# Single-residue variants of a nanobody against a Bacillota post-transcriptional regulator

Target, a post-transcriptional regulator from Bacillota: MTKEEIWEMTLPRYLRNDIEAYVKGVEENSSLLDCLWGEVYGSINSALYSYVISDEQARFLRKKYLGINLEDDEHVD

Starting nanobody: QLQLVESGGGLVQAGGSMRLSCAASRNHPWFLLGWHRQAPGKQRELVAKIIGEIITYADSVKGRFTISRDNTKNTVYLQMNSLKVEDTAVYYCAAMDMGREQDYWGQGTQVTVSS

Predicted complex (target, then binder):
């Protein structure tokens, strides 16, 4: 297991559950991929704004799972 | 709207290698990008897809094909190694816009593997 995979095991259960469902949905070509993608995005935000994860950790998860580029996201604010 | 242009197809000997490219007219991080193929008389099938670090392959190509993405060039690649005659098909680049739930397809590029 990589260091990132070990750290990800410490994430809140609701966020880990959403990530697992989304990854499975991508692998199985689910018709609900847009909803699953959105749920992960929302759960990352919930963890970030509850101070459970840092800004850097949120950007890491968005890039790894959702494909979101850090440079584009920084200018949204 | 989004345009996808495939390139790199052609004729190759069995056991050989070939790299397909797909240039997108624009790239958004929420696009799920992939390759599909359709052999004569068969249904189109998924070959590989990529979003972020999530990659999925069809069982028939695992270990032989590699999908990759270069966001700076709006390009997705399919490296095909150890090619077999049964890999002969028209290969299509596809994109799914996760924000709009819309699919986009290229015109396809022919790959022919001869024995």
């Amino acid at each position: 297991m990589t260091k990132e995979e070990i750290w990800e095991m410490t994430l809140p259960r609701y966020l880990r559950n959403d990530i697992e469902a989304y990854v499975k949905g991508v692998e199985e070509n689910s018709s609900l991929l847009d909803c699953l993608w959105g749920e992960v995005y929302g759960s990352i935000n919930s963890a970030l704004y509850s101070y459970v994860i840092s800004d850097e950790q949120a950007r890491f998860l968005r890039k790894k799972y959702l494909g979101i580029n850090l440079e584009d996201d920084e200018h949204v604010d | 709207q989004l345009q996808l242009v495939e390139s790199g197809g052609g004729l190759v000997q069995a056991g050989g290698s070939m790299r397909l490219s797909c240039a997108a007219s624009r790239n958004h991080p929420w696009f799920l990008l992939g390759w599909h193929r359709q052999a004569p008389g068969k249904q189109r099938e998924l070959v590989a897809k990529i979003i972020g670090e999530i990659i999925t392959y069809a069982d028939s190509v695992k270990g032989r094909f590699t999908i990759s993405r270069d966001n700076t060039k709006n390009t997705v690649y399919l490296q095909m190694n150890s090619l077999k005659v049964e890999d002969t098909a028209v290969y299509y680049c596809a994109a799914m816009d996760m924000g709009r739930e819309q699919d986009y397809w290229g015109q396809g590029t022919q790959v022919t593997v001869s024995s």

Residues were numbered sequentially along each chain, without an antibody numbering scheme. The site was largely helical. In the starting design, the binder's CDR2 loop lay against target Y22, V26, E27, N29 and K64 to L66. CDR3 met target L33, D34 and W37, while CDR1 reached target W37 and I68. All structures and binding changes described here were computed, and none was measured.

## 1. E101→S

What E101→S produced was tighter predicted binding. In CDR3, the glutamate had held its negative charge close to that of target D34. Serine stayed against D34 and formed a hydrogen bond with it, probably relieving an electrostatic repulsion. This mutant became the current lead.

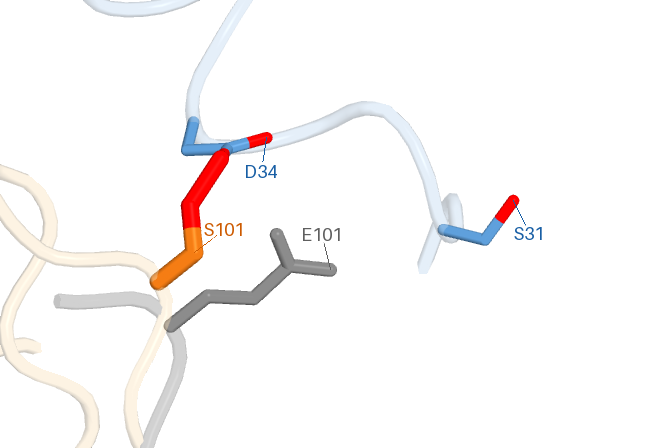
Binder swap E101→S near target S31 and D34, with the old side chain gray, the new one orange and target residues blue. Here and below, any dashes link polar atoms that lie close in one sampled model; the text counts only contacts that most of the models share.

## 2. M96→H

As for M96→H, the mutant was predicted to bind far more tightly. The CDR3 methionine had only grazed target L33 and D34, whereas histidine rested against D34 and hydrogen-bonded to it. A polar ring able to donate a hydrogen bond likely suited the carboxylate better than a nonpolar chain. The swap was carried forward.

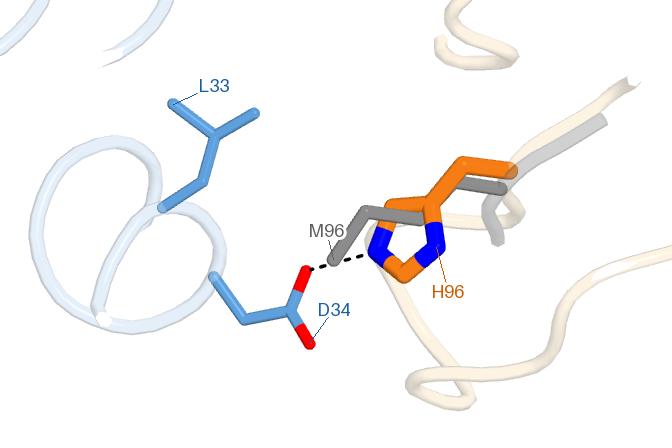
Binder swap M96→H beside target L33 and D34.

## 3. M98→S

The M98→S variant was expected to bind less strongly. This CDR3 methionine had lain across target L33, D34 and W37. Serine kept contact with the last two and added a hydrogen bond to D34, but lost L33. The new bond apparently could not repay the loss of nonpolar coverage, and binder M98 was retained.

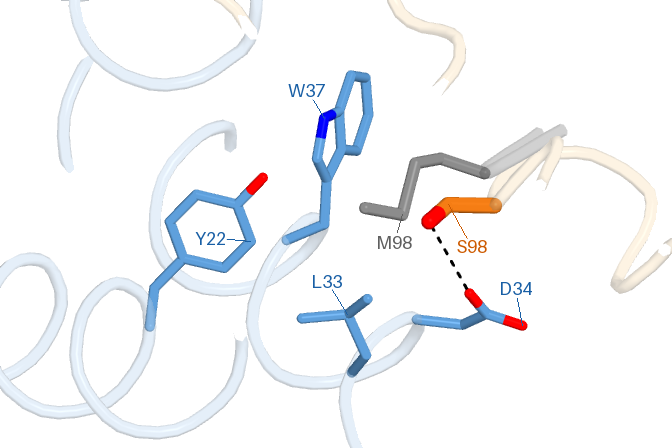
Binder swap M98→S with target Y22, L33, D34 and W37.

## 4. W30→G

Next to the current lead, the W30→G variant bound better in the prediction. The CDR1 tryptophan had pressed against target W37, while glycine only brushed target W37, L66, G67 and I68. These contacts did not explain the gain, though removing bulk may have let the loop settle more comfortably. The mutant became the current lead.

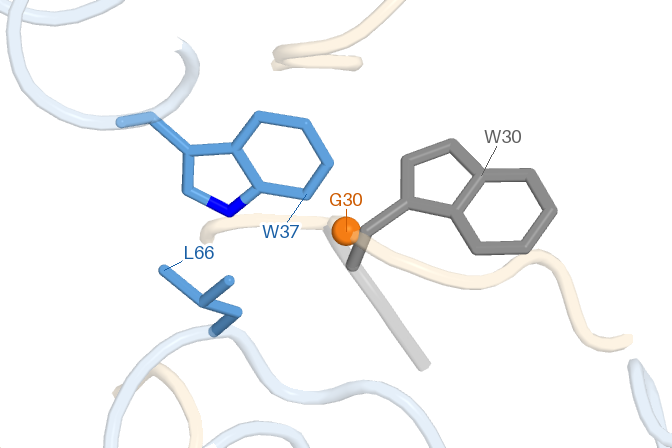
Binder swap W30→G near target W37 and L66.

## 5. K49→A

In mutant K49→A, predicted binding was greatly diminished. The CDR2 lysine had lain against target V26 and hydrogen-bonded to both the V26 backbone and target N29. Alanine, short and without a side-chain donor, made no lasting contact. Binder L46 gained contact with target N29, and binder T56 a hydrogen bond to the backbone of target E27, but these evidently did not compensate. The lysine was kept.

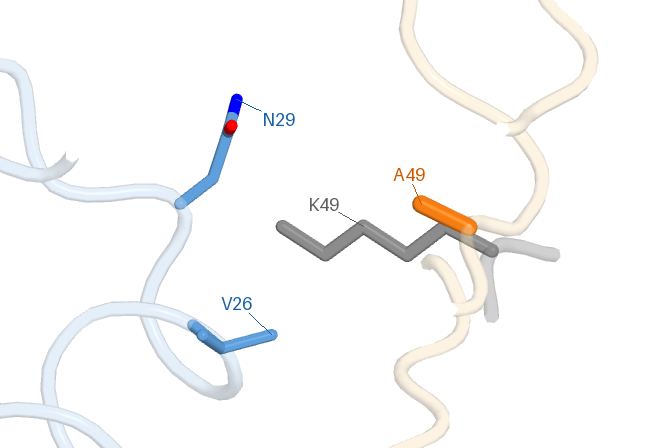
Binder swap K49→A with target V26 and N29.

## 6. P29→S

P29→S, applied to the current lead, yielded a tighter predicted binder. The CDR1 proline had rested on target I68 and D73, and serine exchanged that packing for a hydrogen bond to the backbone of target N69. The new polar contact, or release from proline's rigidity, may have improved the fit to this target loop. The swap was carried forward.

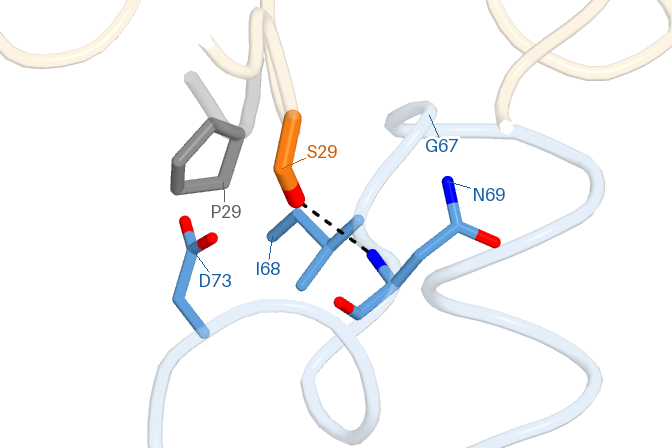
Binder swap P29→S near target G67, I68, N69 and D73.

## 7. S101→G

What S101→G produced was essentially unaltered predicted binding. Glycine gave up the serine's hydrogen bond and scarcely reached target D34. This suggested that the earlier gain at this CDR3 position owed more to removing the negative charge than to adding the bond. The current lead kept S101.

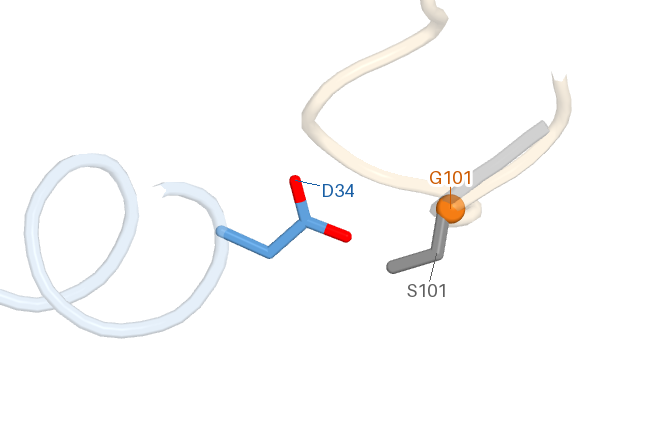
Binder swap S101→G beside target D34.

## 8. H96→R

As for H96→R, the mutant was modelled to bind much like the current lead. Arginine remained against target D34 and replaced the hydrogen bond with a salt bridge, while binder M98 also gained contact with D34. Either polar partner seemed to satisfy the aspartate, with no clear benefit from the salt bridge. Histidine stayed.

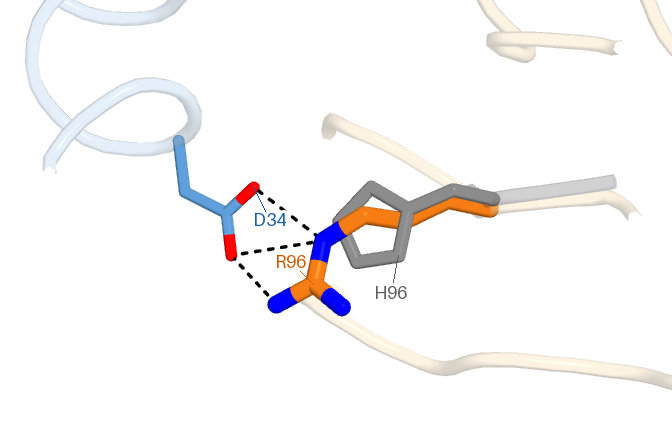
Binder swap H96→R facing target D34.

## 9. G99→A

The G99→A variant was expected to bind about as strongly as the current lead. The CDR3 glycine had only skimmed target W37, and alanine, with its added methyl group, settled against that residue. The extra contact brought no evident advantage, and the swap was not adopted.

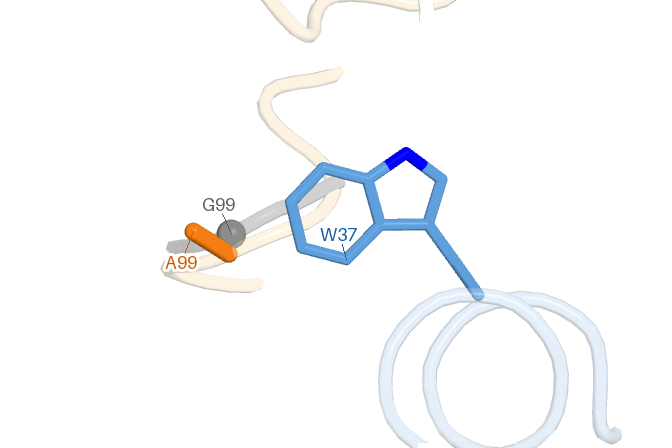
Binder swap G99→A beside target W37.

## 10. I54→F

Next to the current lead, the I54→F variant was predicted to bind far worse. The CDR2 isoleucine had nestled among target Y22, V26 and Y65. Phenylalanine kept Y65 and reached target V23, but lost Y22 and V26. Both side chains are hydrophobic, so shape was the likely cause, with the large flat ring fitting poorly where a branched chain had sat. Isoleucine was retained.

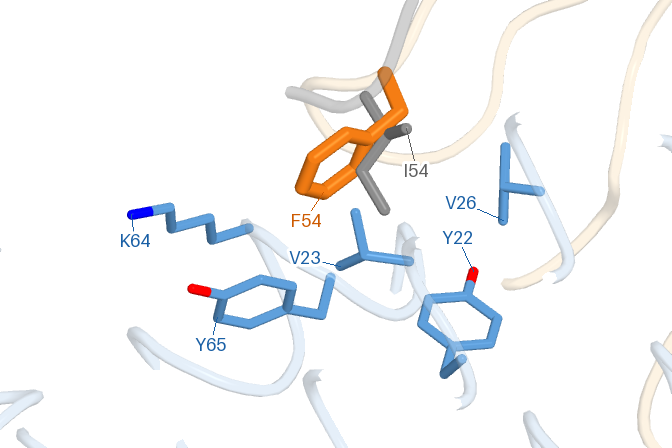
Binder swap I54→F among target Y22, V23, V26, K64 and Y65.

## 11. G99→N

In mutant G99→N, computed binding was roughly preserved. Asparagine, like glycine, made only glancing contact with target W37, and its amide found no hydrogen-bonding partner on the target. Elsewhere, binder S29 came to rest on target D72. The current lead was unchanged.

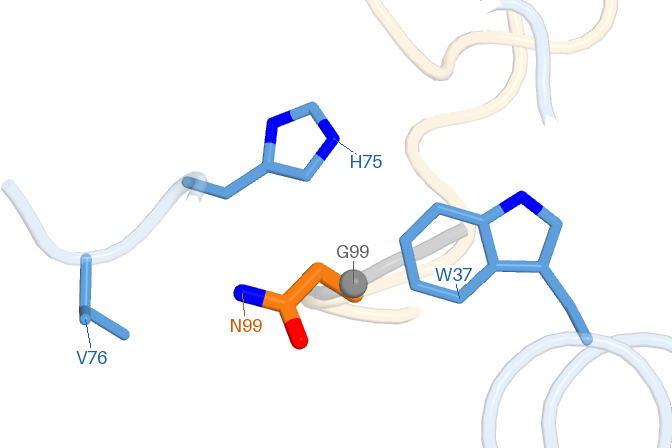
Binder swap G99→N near target W37, H75 and V76.

## 12. G30→R

G30→R, applied to the current lead, yielded a looser predicted binder. By this stage, binder G30 shared a backbone-to-backbone hydrogen bond with target G67, and arginine preserved it. However, neighbouring binder S29 moved its hydrogen bond from the backbone of target N69 to that of G67. Since tryptophan had also fared worse than glycine, bulk here probably disturbed the seating of CDR1. Glycine was kept.

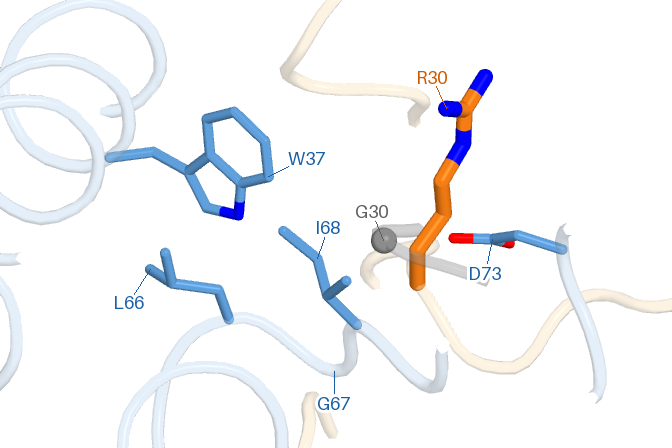
Binder swap G30→R with target W37, L66, G67, I68 and D73.

## 13. N27→K

What N27→K produced was little change in predicted binding. The CDR1 asparagine had lightly touched target D72 and D73. Lysine lay against D72, as binder S29 now did, but formed no salt bridge despite its acidic neighbours. The swap was not carried forward.

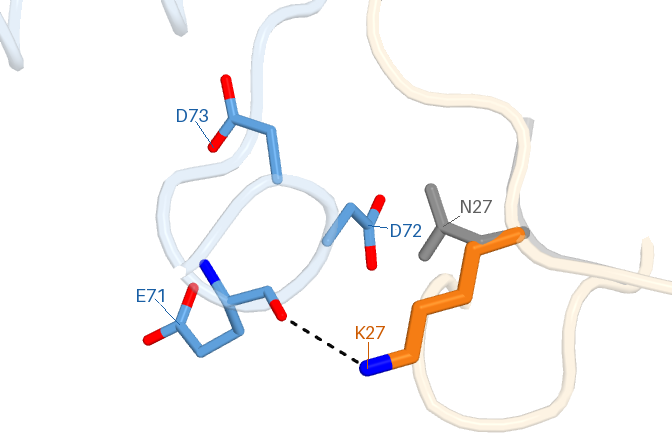
Binder swap N27→K near target E71, D72 and D73.

## 14. G99→P

As for G99→P, the mutant was computed to bind about as well as the current lead. Proline made fuller contact with target W37 than glycine had, and binder M98 gained contact with target D34. Together with alanine and asparagine, proline suggested that this position tolerated varied compact side chains. Glycine remained.

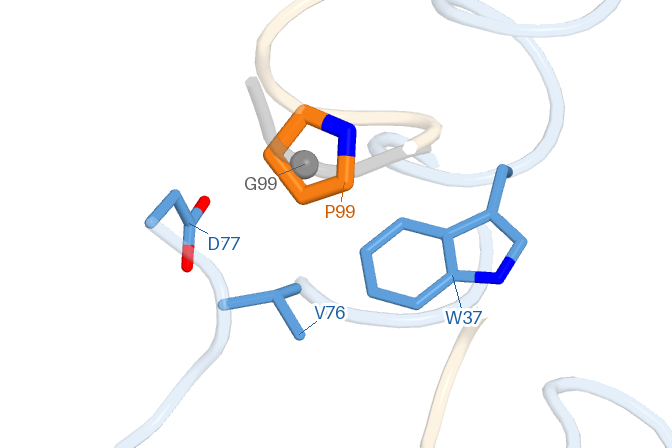
Binder swap G99→P near target W37, V76 and D77.

## 15. S101→A

The S101→A variant was expected to bind about as strongly as the current lead. Without the hydroxyl, alanine lost the hydrogen bond and only grazed target D34. As with glycine, the bond appeared dispensable, at least with binder H96 engaging the same aspartate. Serine stayed.

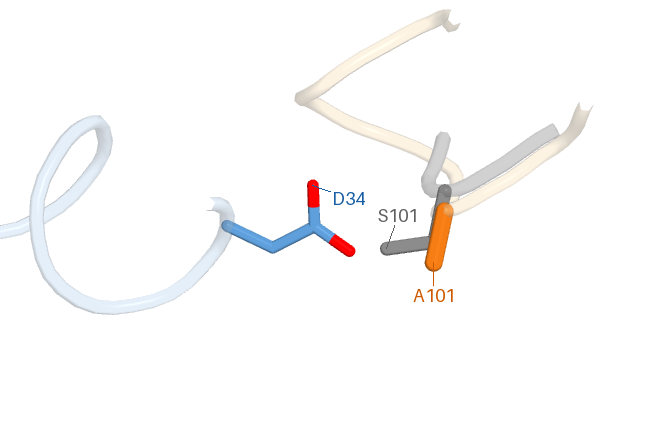
Binder swap S101→A beside target D34.

## 16. E53→D

Next to the current lead, the E53→D variant bound about equally well in the prediction. In CDR2, both acids lay against target K64 and made a backbone-to-backbone hydrogen bond with it. Such a bond does not depend directly on side-chain length, which may explain the tolerance. Glutamate was kept.

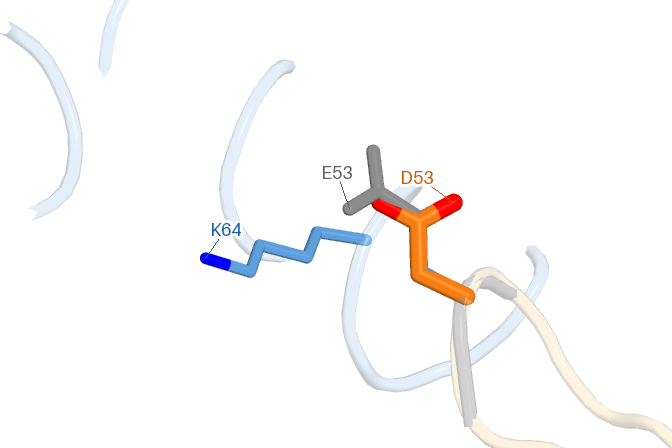
Binder swap E53→D beside target K64.

## Final design and the target's preferences

The best design overall was mutant 6, carrying P29→S + W30→G + M96→H + E101→S. It was predicted to bind far better than the starting nanobody, and its interface was modelled with confidence.

Final nanobody: QLQLVESGGGLVQAGGSMRLSCAASRNHSGFLLGWHRQAPGKQRELVAKIIGEIITYADSVKGRFTISRDNTKNTVYLQMNSLKVEDTAVYYCAAHDMGRSQDYWGQGTQVTVSS

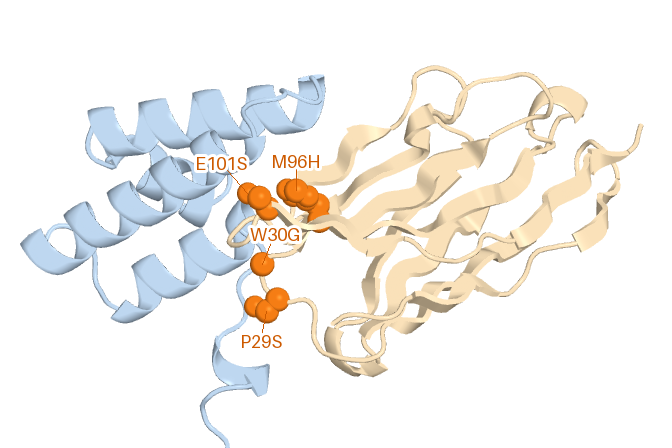
The whole final complex, with the target pale blue, the binder pale orange and side chains that differ from the start as orange spheres.

In CDR2, the predictions favored a long hydrogen-bond donor, K49, reaching target V26 and N29, and a branched hydrophobic residue, I54, among target Y22, V26 and Y65. Shortening the first to alanine or enlarging the second to phenylalanine caused the largest predicted losses. Binder I51, which was never varied, lay on target V26 and L66, and either acid served at binder position 53.

In CDR3, they favored histidine or arginine at position 96 to engage target D34, and a small uncharged residue rather than glutamate at 101. Position 98 did better with nonpolar methionine covering target L33 and W37 than with short, polar serine, while 99 was permissive.

In CDR1, they favored serine at 29 and glycine at 30, hydrogen-bonded to the backbone of target N69 and G67 respectively, and disfavored bulky side chains at 30.